Shaping an antibody Fv against a Bacillaceae DUF3219 protein

How does an antibody cover exposed tyrosines and leucines while satisfying the histidines, threonines and asparagines between them? This site on a DUF3219 domain-containing protein from Bacillaceae spreads that mixture over helix, strand and loops. All structures and binding effects here are computed, not measured.

Target sequence: MSEQVIINGYTIETESLNERKAPETNQLILELQFKVKHEDYHEVTTLLYKNDFTVEVPTRGIKCNANISNYSTSVTNLYEKDSVGTFKLELIEK

Starting Fv: VH: EVQLVQSGAEVKKPGSSVKVSCKASGGTFSRYPISWVRQAPGQGLEWMGAIYLDLDKTNYAQKFQGRVTITADESTSTAYMELSSLRSEDTAVYYCARESFGAFFLDYWGQGTLVTVSS VL: NFMLTQPHSVSESPGKTVTISCTRSSGNIGNYNIQWYQQRPGSAPTTVIYENSNRPSGVPDRFSGSIDSSSNSASLTISGLKTEDEADYYCQSLDFSNIVHIFGGGTKLTVL

Modelled complex:
């Protein structure tokens, strides 16, 4: 079952979505993993560079403002036209 | 394929300004951020800032805030970095570099422009 | 901001293996992408490793990258050393708190 995360109006279909609280600050942390096709890398990267997000998770009733706390990718053939990257993104509530 | 070509070396006096150009070819100019990185003689790499044309945004390292201006001209596929109030410590090779897809790293570099600041 | 700390220099003989470390001052290094750049004297840097362990096209497979969570460090390993590998090597990562690129101080590799 795929849950959607909406970041500044951009809809992401997640492969996984985990929610937790920061231990000392009690800030909401969202950990998401999703696929990005080669042709969409630019749009996703441009979005992430904003690093000031309104984040919605409709299935969980979440709406918050957040920044990136962690980001990684796993792309076998980054420069290949048909490549698909796996993006792992951690957002922390402001 | 992707190529970044920078303007030639410059000799400047303290207190003046320098503007270095970086012309891109072999790709879509506006799609990828252009960063500026400098390297003083015998020293390491130091990121100065970047222009993000699709975001209509520039971002600067705190050290250079107020002295650096990064701009671009899409019609000529050229980015510019201007550094003002030059000091002898600003003597360095200045590189432009393009960021790549989804990985936030600098995968193409210009040849570098030596700027010498001397009295 | 975090810092990336590298040894100032390393040396090894042709045909041998060298490892260059890059230690992150804060945060779990496994949660971030680490890049490695090679810079030969008088030349611009070139990428030899991106996203911790990936090689761009044209980089020999004797260059490898890895992450060690226990020491909070990344490593560039060069096997079968050749004299042309003599260069400065920099690790790099993005600091998302300020959207800035952070470079390590660089490591001079000498091939003796």
């Amino acid at each position: 079952m795929s849950e959607q995360v909406i970041i500044n109006g951009y809809t992401i279909e997640t492969e996984s979505l985990n929610e937790r609280k920061a231990p000392e600050t009690n800030q909401l942390i969202l950990e998401l993993q999703f696929k990005v096709k080669h042709e969409d890398y630019h749009e996703v990267t441009t979005l992430l560079y904003k690093n000031d997000f309104t984040v919605e998770v409709p299935t969980r009733g979440i709406k918050c403002n957040a920044n990136i706390s962690n980001y990684s990718t796993s792309v076998t053939n980054l420069y290949e036209k048909d490549s698909v990257g796996t993006f792992k993104l951690e957002l922390i509530e402001k | 394929e992707v190529q970044l070509v920078q303007s030639g070396a410059e000799v400047k006096k303290p207190g003046s300004s320098v503007k270095v150009s970086c012309k891109a070819s072999g790709g879509t100019f506006s799609r990828y951020p252009i960063s500026w990185v400098r390297q003083a003689p015998g020293q390491g790499l130091e990121w100065m800032g970047a222009i993000y044309l699709d975001l209509d945004k520039t971002n600067y390292a705190q050290k250079f805030q107020g002295r650096v201006t990064i701009t671009a001209d899409e019609s000529t596929s050229t980015a510019y970095m201007e550094l003002s109030s030059l000091r002898s410590e600003d003597t360095a090779v200045y590189y432009c570099a393009r960021e790549s897809f989804g990985a936030f790293f600098l995968d193409y570099w210009g040849q570098g422009t030596l700027v010498t600041v001397s009295s | 901001n975090f810092m990336l700390t590298q040894p100032h220099s390393v040396s090894e003989s042709p045909g041998k293996t060298v490892t260059i470390s890059c230690t992150r001052s804060s945060g779990n290094i496994g949660n971030y992408n680490i890049q490695w750049y090679q810079q030969r004297p008088g030349s611009a840097p070139t990428t030899v490793i991106y996203e911790n362990s990936n090689r761009p096209s044209g980089v020999p497979d004797r260059f490898s990258g890895s992450i060690d969570s226990s020491s909070n460090s990344a490593s560039l390993t060069i096997s079968g050393l050749k004299t042309e590998d003599e260069a400065d090597y920099y690790c790099q990562s993005l600091d998302f708190s300020n959207i800035v690129h952070i470079f390590g101080g660089g490591t001079k590799l000498t091939v003796l």

Numbering is sequential along each chain. Binder residues carry VH or VL, and all others belong to the target. The parent is the best design so far, beginning with the starting Fv.

VH L55 rests against T46, Y49 and K50 on the target helix. What happens to predicted binding with VH L55H? It gets weaker. The variant cannot be placed reliably, but histidine may be too polar to replace leucine on this patch.

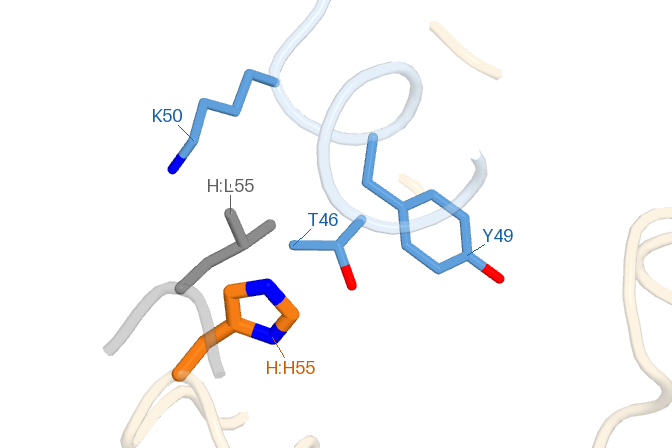
VH L55H beside T46, Y49 and K50, with the old side chain gray, the new one orange and target residues blue. The close-ups each come from a single predicted structure, whose polar contacts are dashed; the description keeps to bonds found in a majority of the models.

VH D107 hydrogen-bonds to Y79, while VL N33 touches S72 and hydrogen-bonds to T73. Is VH D107F with VL N33T an improvement or a regression in predicted binding? A regression. The pose is uncertain; either hydrogen bond could suffer, and the two effects cannot be separated.

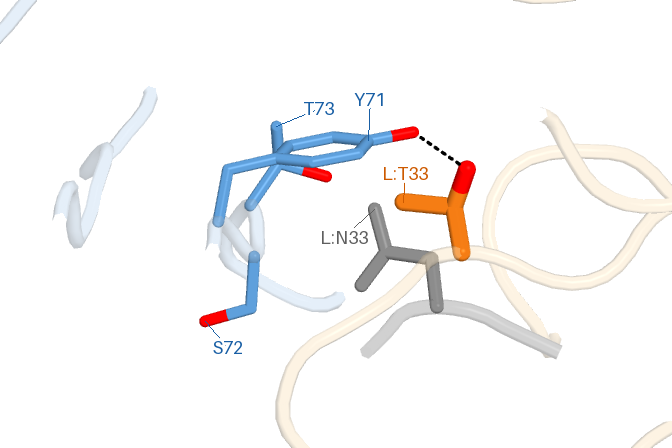
VL N33T beside Y71, S72 and T73.

VL N33H alone puts a ring in place of the amide that meets S72 and T73. Which word describes the predicted binding consequence? Decline. No dependable geometry emerges, though histidine may be too bulky to reproduce asparagine's hydrogen bond.

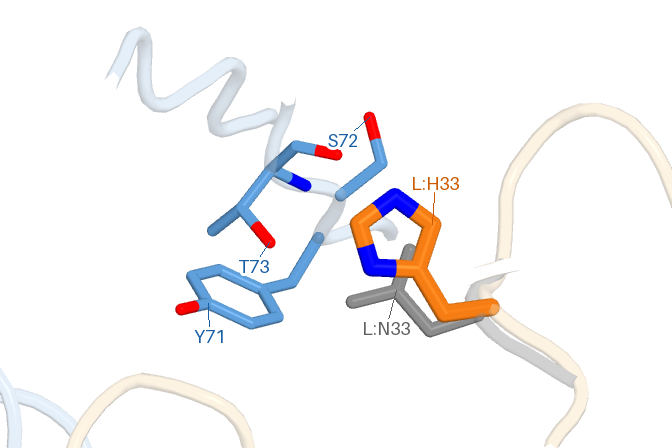
VL N33H laid onto the parent's pose, with Y71, S72 and T73.

VH L55 covers T46, Y49 and K50, and VL I99 also touches Y49. What happens to affinity when VH L55D and VL I99L are introduced? Predicted affinity falls. The new contacts are unresolved. Burying a carboxylate in leucine's place is a plausible cost, but neither mutation is tested alone.

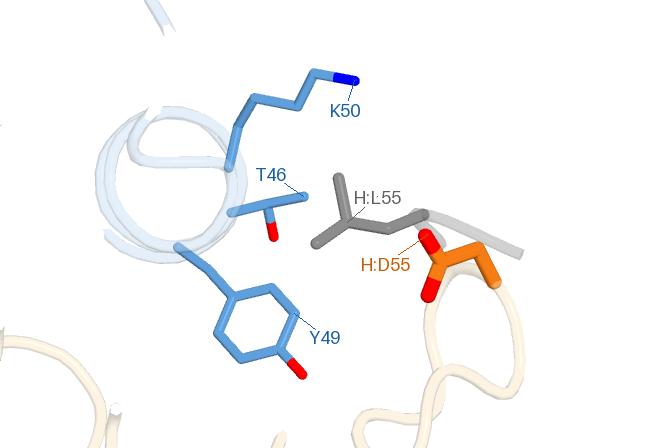
VH L55D beside T46, Y49 and K50.

Would VL N33S, shortening the side chain that meets S72 and T73, tighten or loosen the grip? Loosen it, by prediction, with no trustworthy pose. Since histidine also fares worse, as does threonine within a pair, asparagine's particular reach and geometry probably matter.

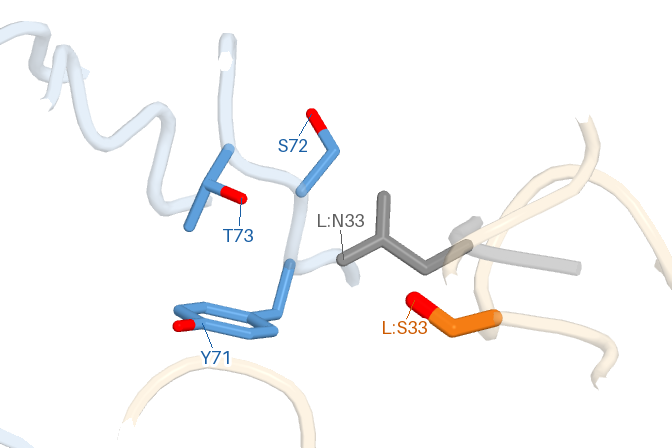
VL N33S beside Y71, S72 and T73.

VH R31 lies against H42 and hydrogen-bonds to it through the backbone. What happens to binding if we go with VH R31D? It is predicted to be roughly unchanged, so the parent stays. Aspartate keeps both contacts, and VL E51 now touches S74. A backbone bond can survive a charge reversal, which may explain the tolerance.

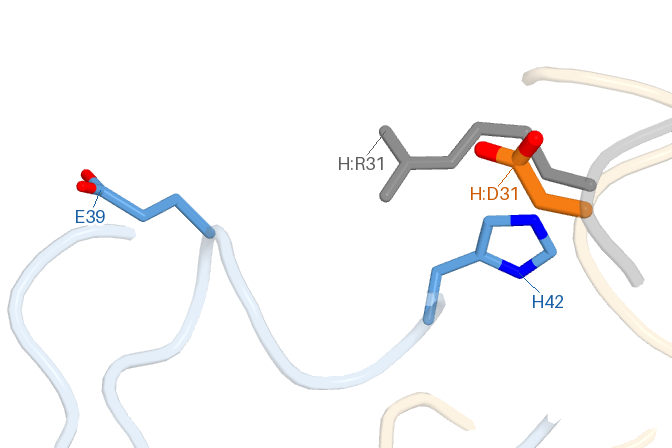
VH R31D beside E39 and H42.

VH F101, in CDR-H3, leans on H38 and Y41. Is VH F101D an improvement or a regression in predicted binding? An improvement, and it becomes the parent. Aspartate sits against Y41 and H42, while VL E51 gains contact with S74. A small acid may suit this histidine-bearing stretch better than a hydrophobic ring, although no salt bridge appears.

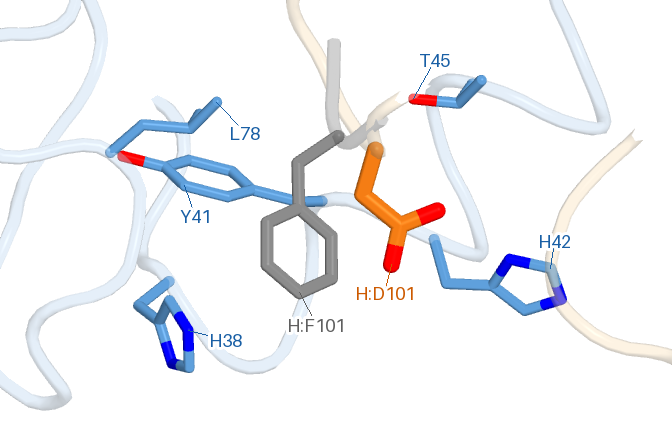
VH F101D among H38, Y41, H42, T45 and L78.

VH G102 makes backbone hydrogen bonds to T45 and Y71, and VH D107 touches and hydrogen-bonds to Y79. What is the predicted binding consequence of VH G102K with VH D107L? Improvement, and both are carried forward. Lysine stretches across H38, Y41, L78 and Y79, whereas leucine only grazes Y79. VL Y50 gains Y79, but VH F105 leaves L78 and VL E51 loses packing against T73 and S74. Lysine's long chain may usefully bridge helix and loop, though the credit belongs to the pair.

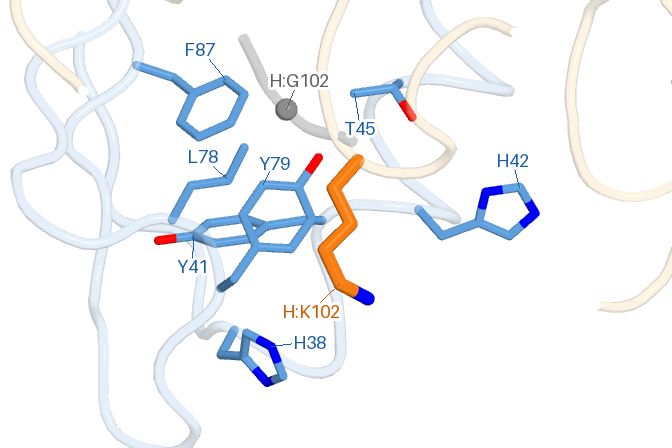
VH G102K among H38, Y41, H42, T45, L78, Y79 and F87.

VH D101 now has a backbone hydrogen bond to H42, and VL Y32 hydrogen-bonds to N70. What happens to affinity with VH D101E and VL Y32F? Computed affinity falls. Glutamate's backbone bond goes to T45, and phenylalanine touches S69 without bonding to N70. VL L94 gains Y49, while VL N54 loses its bond to the V75 backbone. The missing hydroxyl, the longer acid or both could be responsible.

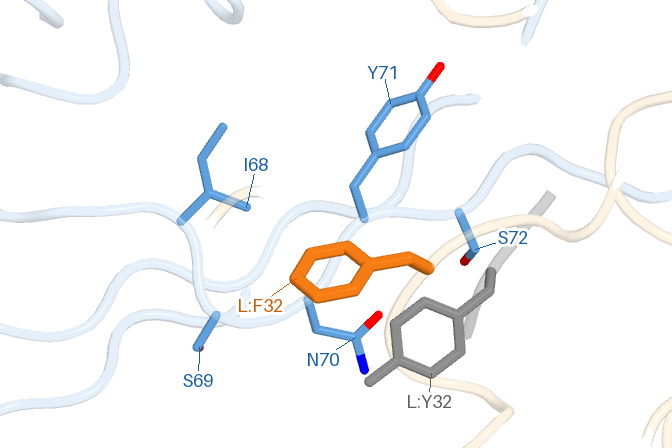
VL Y32F beside I68, S69, N70, Y71 and S72.

VL Y50, a framework residue, covers L78 and Y79. Would VL Y50I tighten or loosen the modelled grip? Loosen it. Isoleucine retains only Y79, and VH K102 loses H38. The broad ring probably spans this target loop in a way that a shorter, branched side chain cannot.

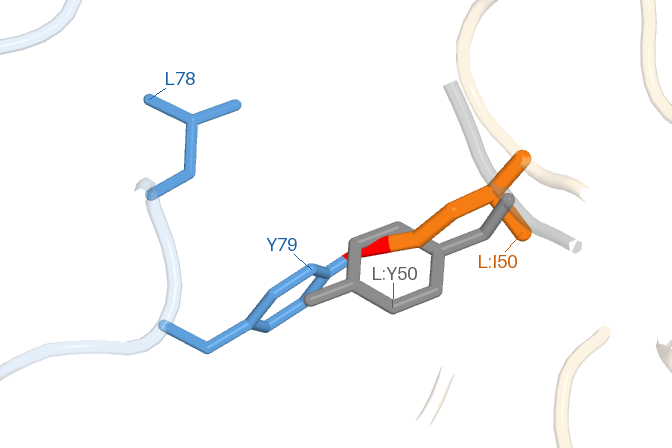
VL Y50I beside L78 and Y79.

VH Y52 contacts Y49, and VL I99 contacts Y49 and N51. What happens to predicted binding with VH Y52F and VL I99L? It improves, and both join the parent. Phenylalanine reaches T46 as well as Y49, and leucine keeps isoleucine's partners. Y49 also gains contact with VH K57 and trades its hydrogen bond with VH E99 for one with VH N59. Together, the mutations seem to seat this target tyrosine more snugly.

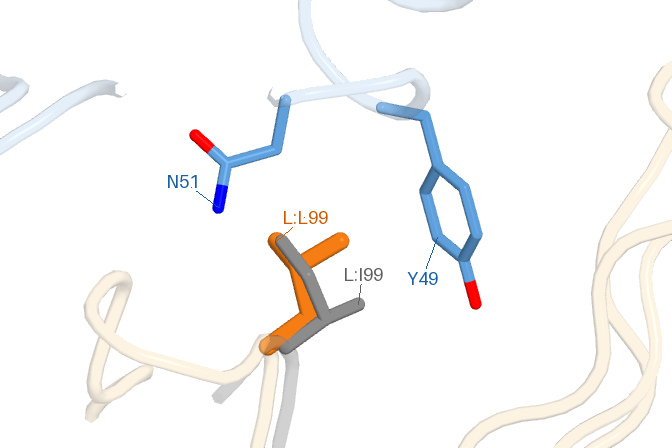
VL I99L beside Y49 and N51.

VL F96 presses on I68 and Y71 and makes a backbone hydrogen bond to N51. Is VL F96M an improvement or a regression in computed binding? A regression. Methionine keeps those contacts and adds L48. Elsewhere, VH Y32 meets H42 and VL S97 gains a backbone bond to N51, but VH K102 loses its backbone bond to T45. More contacts need not mean a better fit: a rigid ring may suit this patch better than a flexible chain.

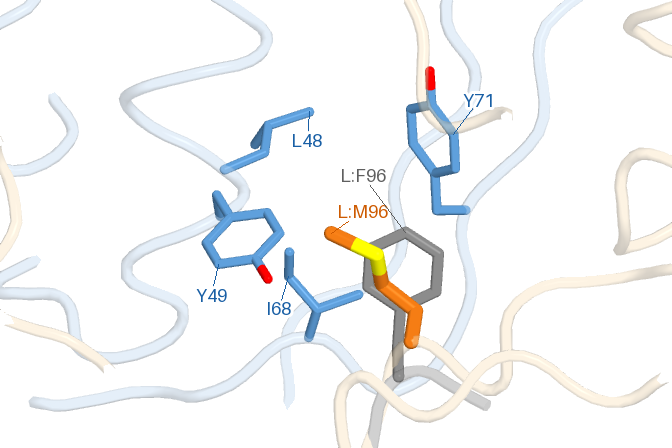
VL F96M among L48, Y49, I68 and Y71.

VH F52 touches T46 and Y49, while VL Y32 rests on and hydrogen-bonds to N70. Which word sums up predicted binding after VH F52L with VL Y32W? Decline, and a large one. Leucine keeps only Y49, and tryptophan spreads from I68 to Y71 without the N70 bond. VH Y32 gains H42, but the bonds from VH N59 to Y49 and VH K102 to T45 disappear. Extra bulk on the strand apparently cannot offset these losses.

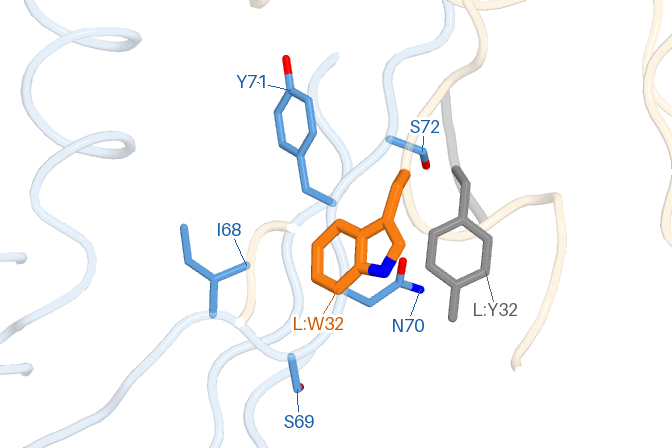
VL Y32W beside I68, S69, N70, Y71 and S72.

VH R31 touches and hydrogen-bonds to H42, and VL E51 hydrogen-bonds to T73. What happens to affinity when VH R31L and VL E51M are introduced? Predicted affinity falls sharply. Leucine scarcely reaches H42, and methionine lies against T73, V75 and L78. Neither side chain replaces the lost hydrogen bond, probably leaving polar target groups poorly satisfied.

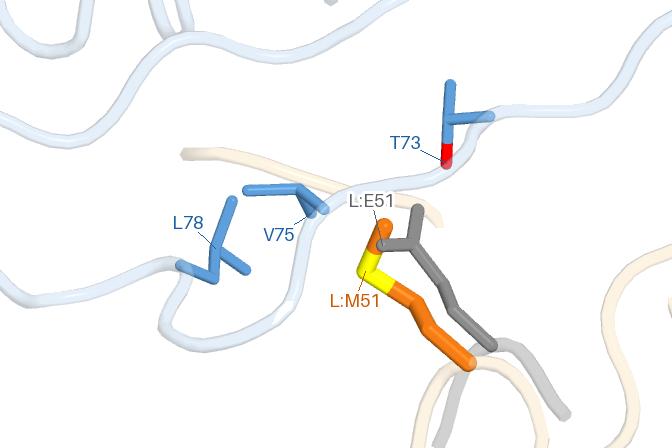
VL E51M beside T73, V75 and L78.

VH L55 spans T46, Y49 and K50, and VH A103 touches L78. Would VH L55F with VH A103S tighten or loosen the modelled grip? Loosen it greatly. Phenylalanine misses Y49, and serine merely brushes T45 and L78. VH Y32 gains H42, but VH N59 loses its Y49 bond, and VH K102 loses H38 and its T45 bond. An oversized ring, a hydroxyl beside a hydrophobic residue, or both may disturb the fit.

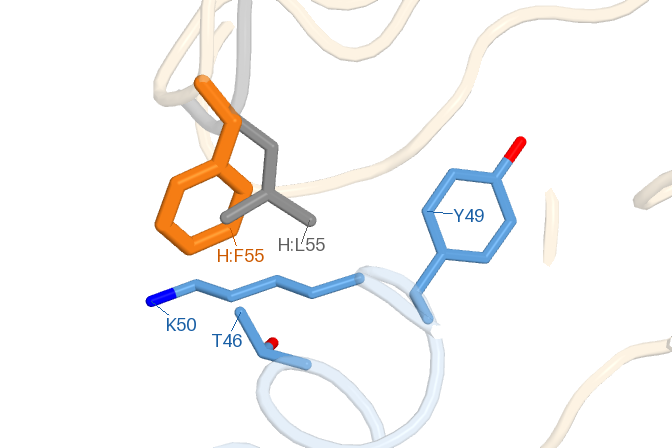
VH L55F beside T46, Y49 and K50.

VH K57 flanks Y49, while VL F96 meets I68, Y71 and N51. What happens to predicted binding with VH K57Y and VL F96M? It gets much weaker. Both positions keep their partners, yet the Y49 hydrogen bond reverts from VH N59 to VH E99, and VL Y32 loses its N70 bond. Methionine is already unfavorable alone, and the larger drop suggests that tyrosine adds a cost.

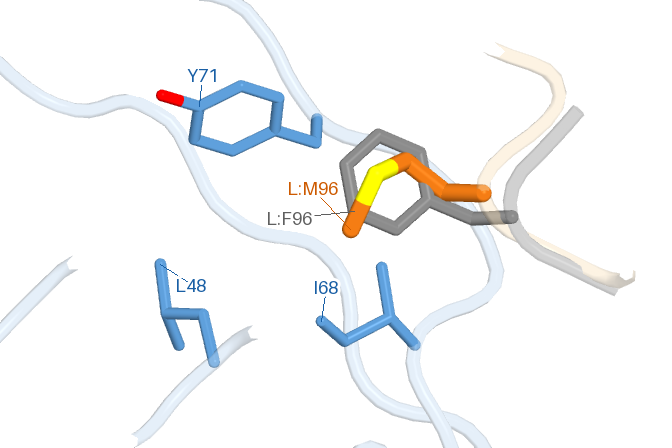
VL F96M beside L48, I68 and Y71.

VH E99 makes only glancing contact with Y49 in the parent. Is VH E99I an improvement or a regression in predicted binding? A large regression. Isoleucine finds no lasting target contact. VH Y32 gains H42, but hydrogen bonds vanish between VH N59 and Y49, VH D101 and H42, and VH K102 and T45. Glutamate's own contact cannot explain this, so it may act by supporting the shape of CDR-H3.

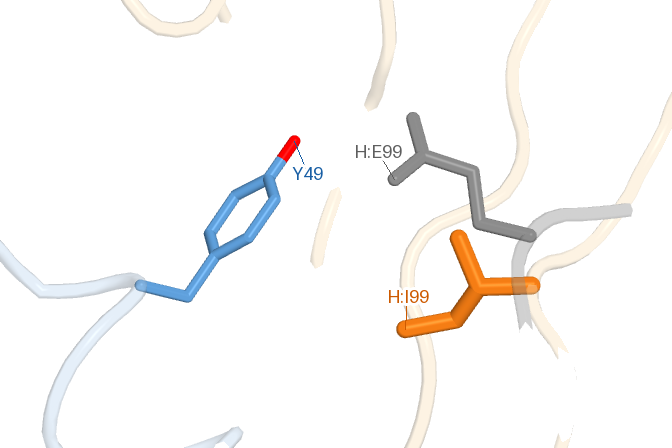
VH E99I beside Y49.

The best design overall carries VH Y52F, VH F101D, VH G102K, VH D107L and VL I99L. It is predicted to bind far better than the starting Fv, with a confidently modelled interface.

Its sequence: VH: EVQLVQSGAEVKKPGSSVKVSCKASGGTFSRYPISWVRQAPGQGLEWMGAIFLDLDKTNYAQKFQGRVTITADESTSTAYMELSSLRSEDTAVYYCARESDKAFFLLYWGQGTLVTVSS VL: NFMLTQPHSVSESPGKTVTISCTRSSGNIGNYNIQWYQQRPGSAPTTVIYENSNRPSGVPDRFSGSIDSSSNSASLTISGLKTEDEADYYCQSLDFSNLVHIFGGGTKLTVL

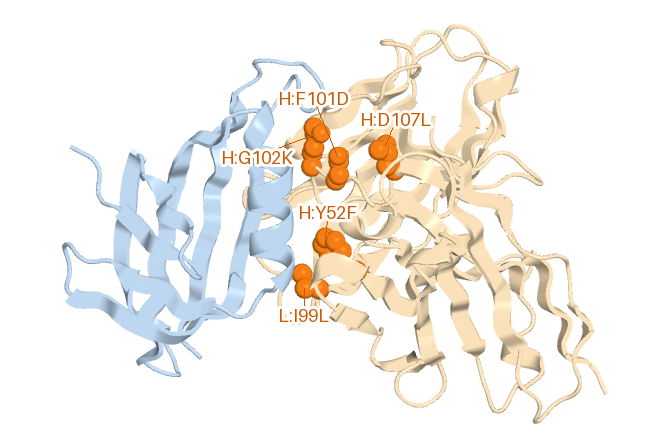
The final complex, with the target pale blue, the binder pale orange and side chains that differ from the start as orange spheres.

Along the helix, the predictions favor a close hydrophobic fit around Y49, supplied by VH F52, VH L55, VL L99 and the unvaried VH F104, plus a hydrogen bond from VH N59. In CDR-H3 they favor the small acid VH D101, the long VH K102 (gained alongside VH L107), and keeping VH E99 despite its marginal contact. Aromatic rings are preferred at VL Y50, over L78 and Y79, and at VL F96, over I68 and Y71.

Where the target is polar, the predictions favor hydrogen-bonding partners: VL Y32 for N70, VL N33 and VL E51 for T73, and arginine or aspartate at VH 31 for H42. The evidence for VL Y32 and VL E51 comes only from paired mutations. The predictions discourage trading these bonds for hydrophobic bulk, resizing VL N33, or replacing VH L55 with a polar or aromatic side chain.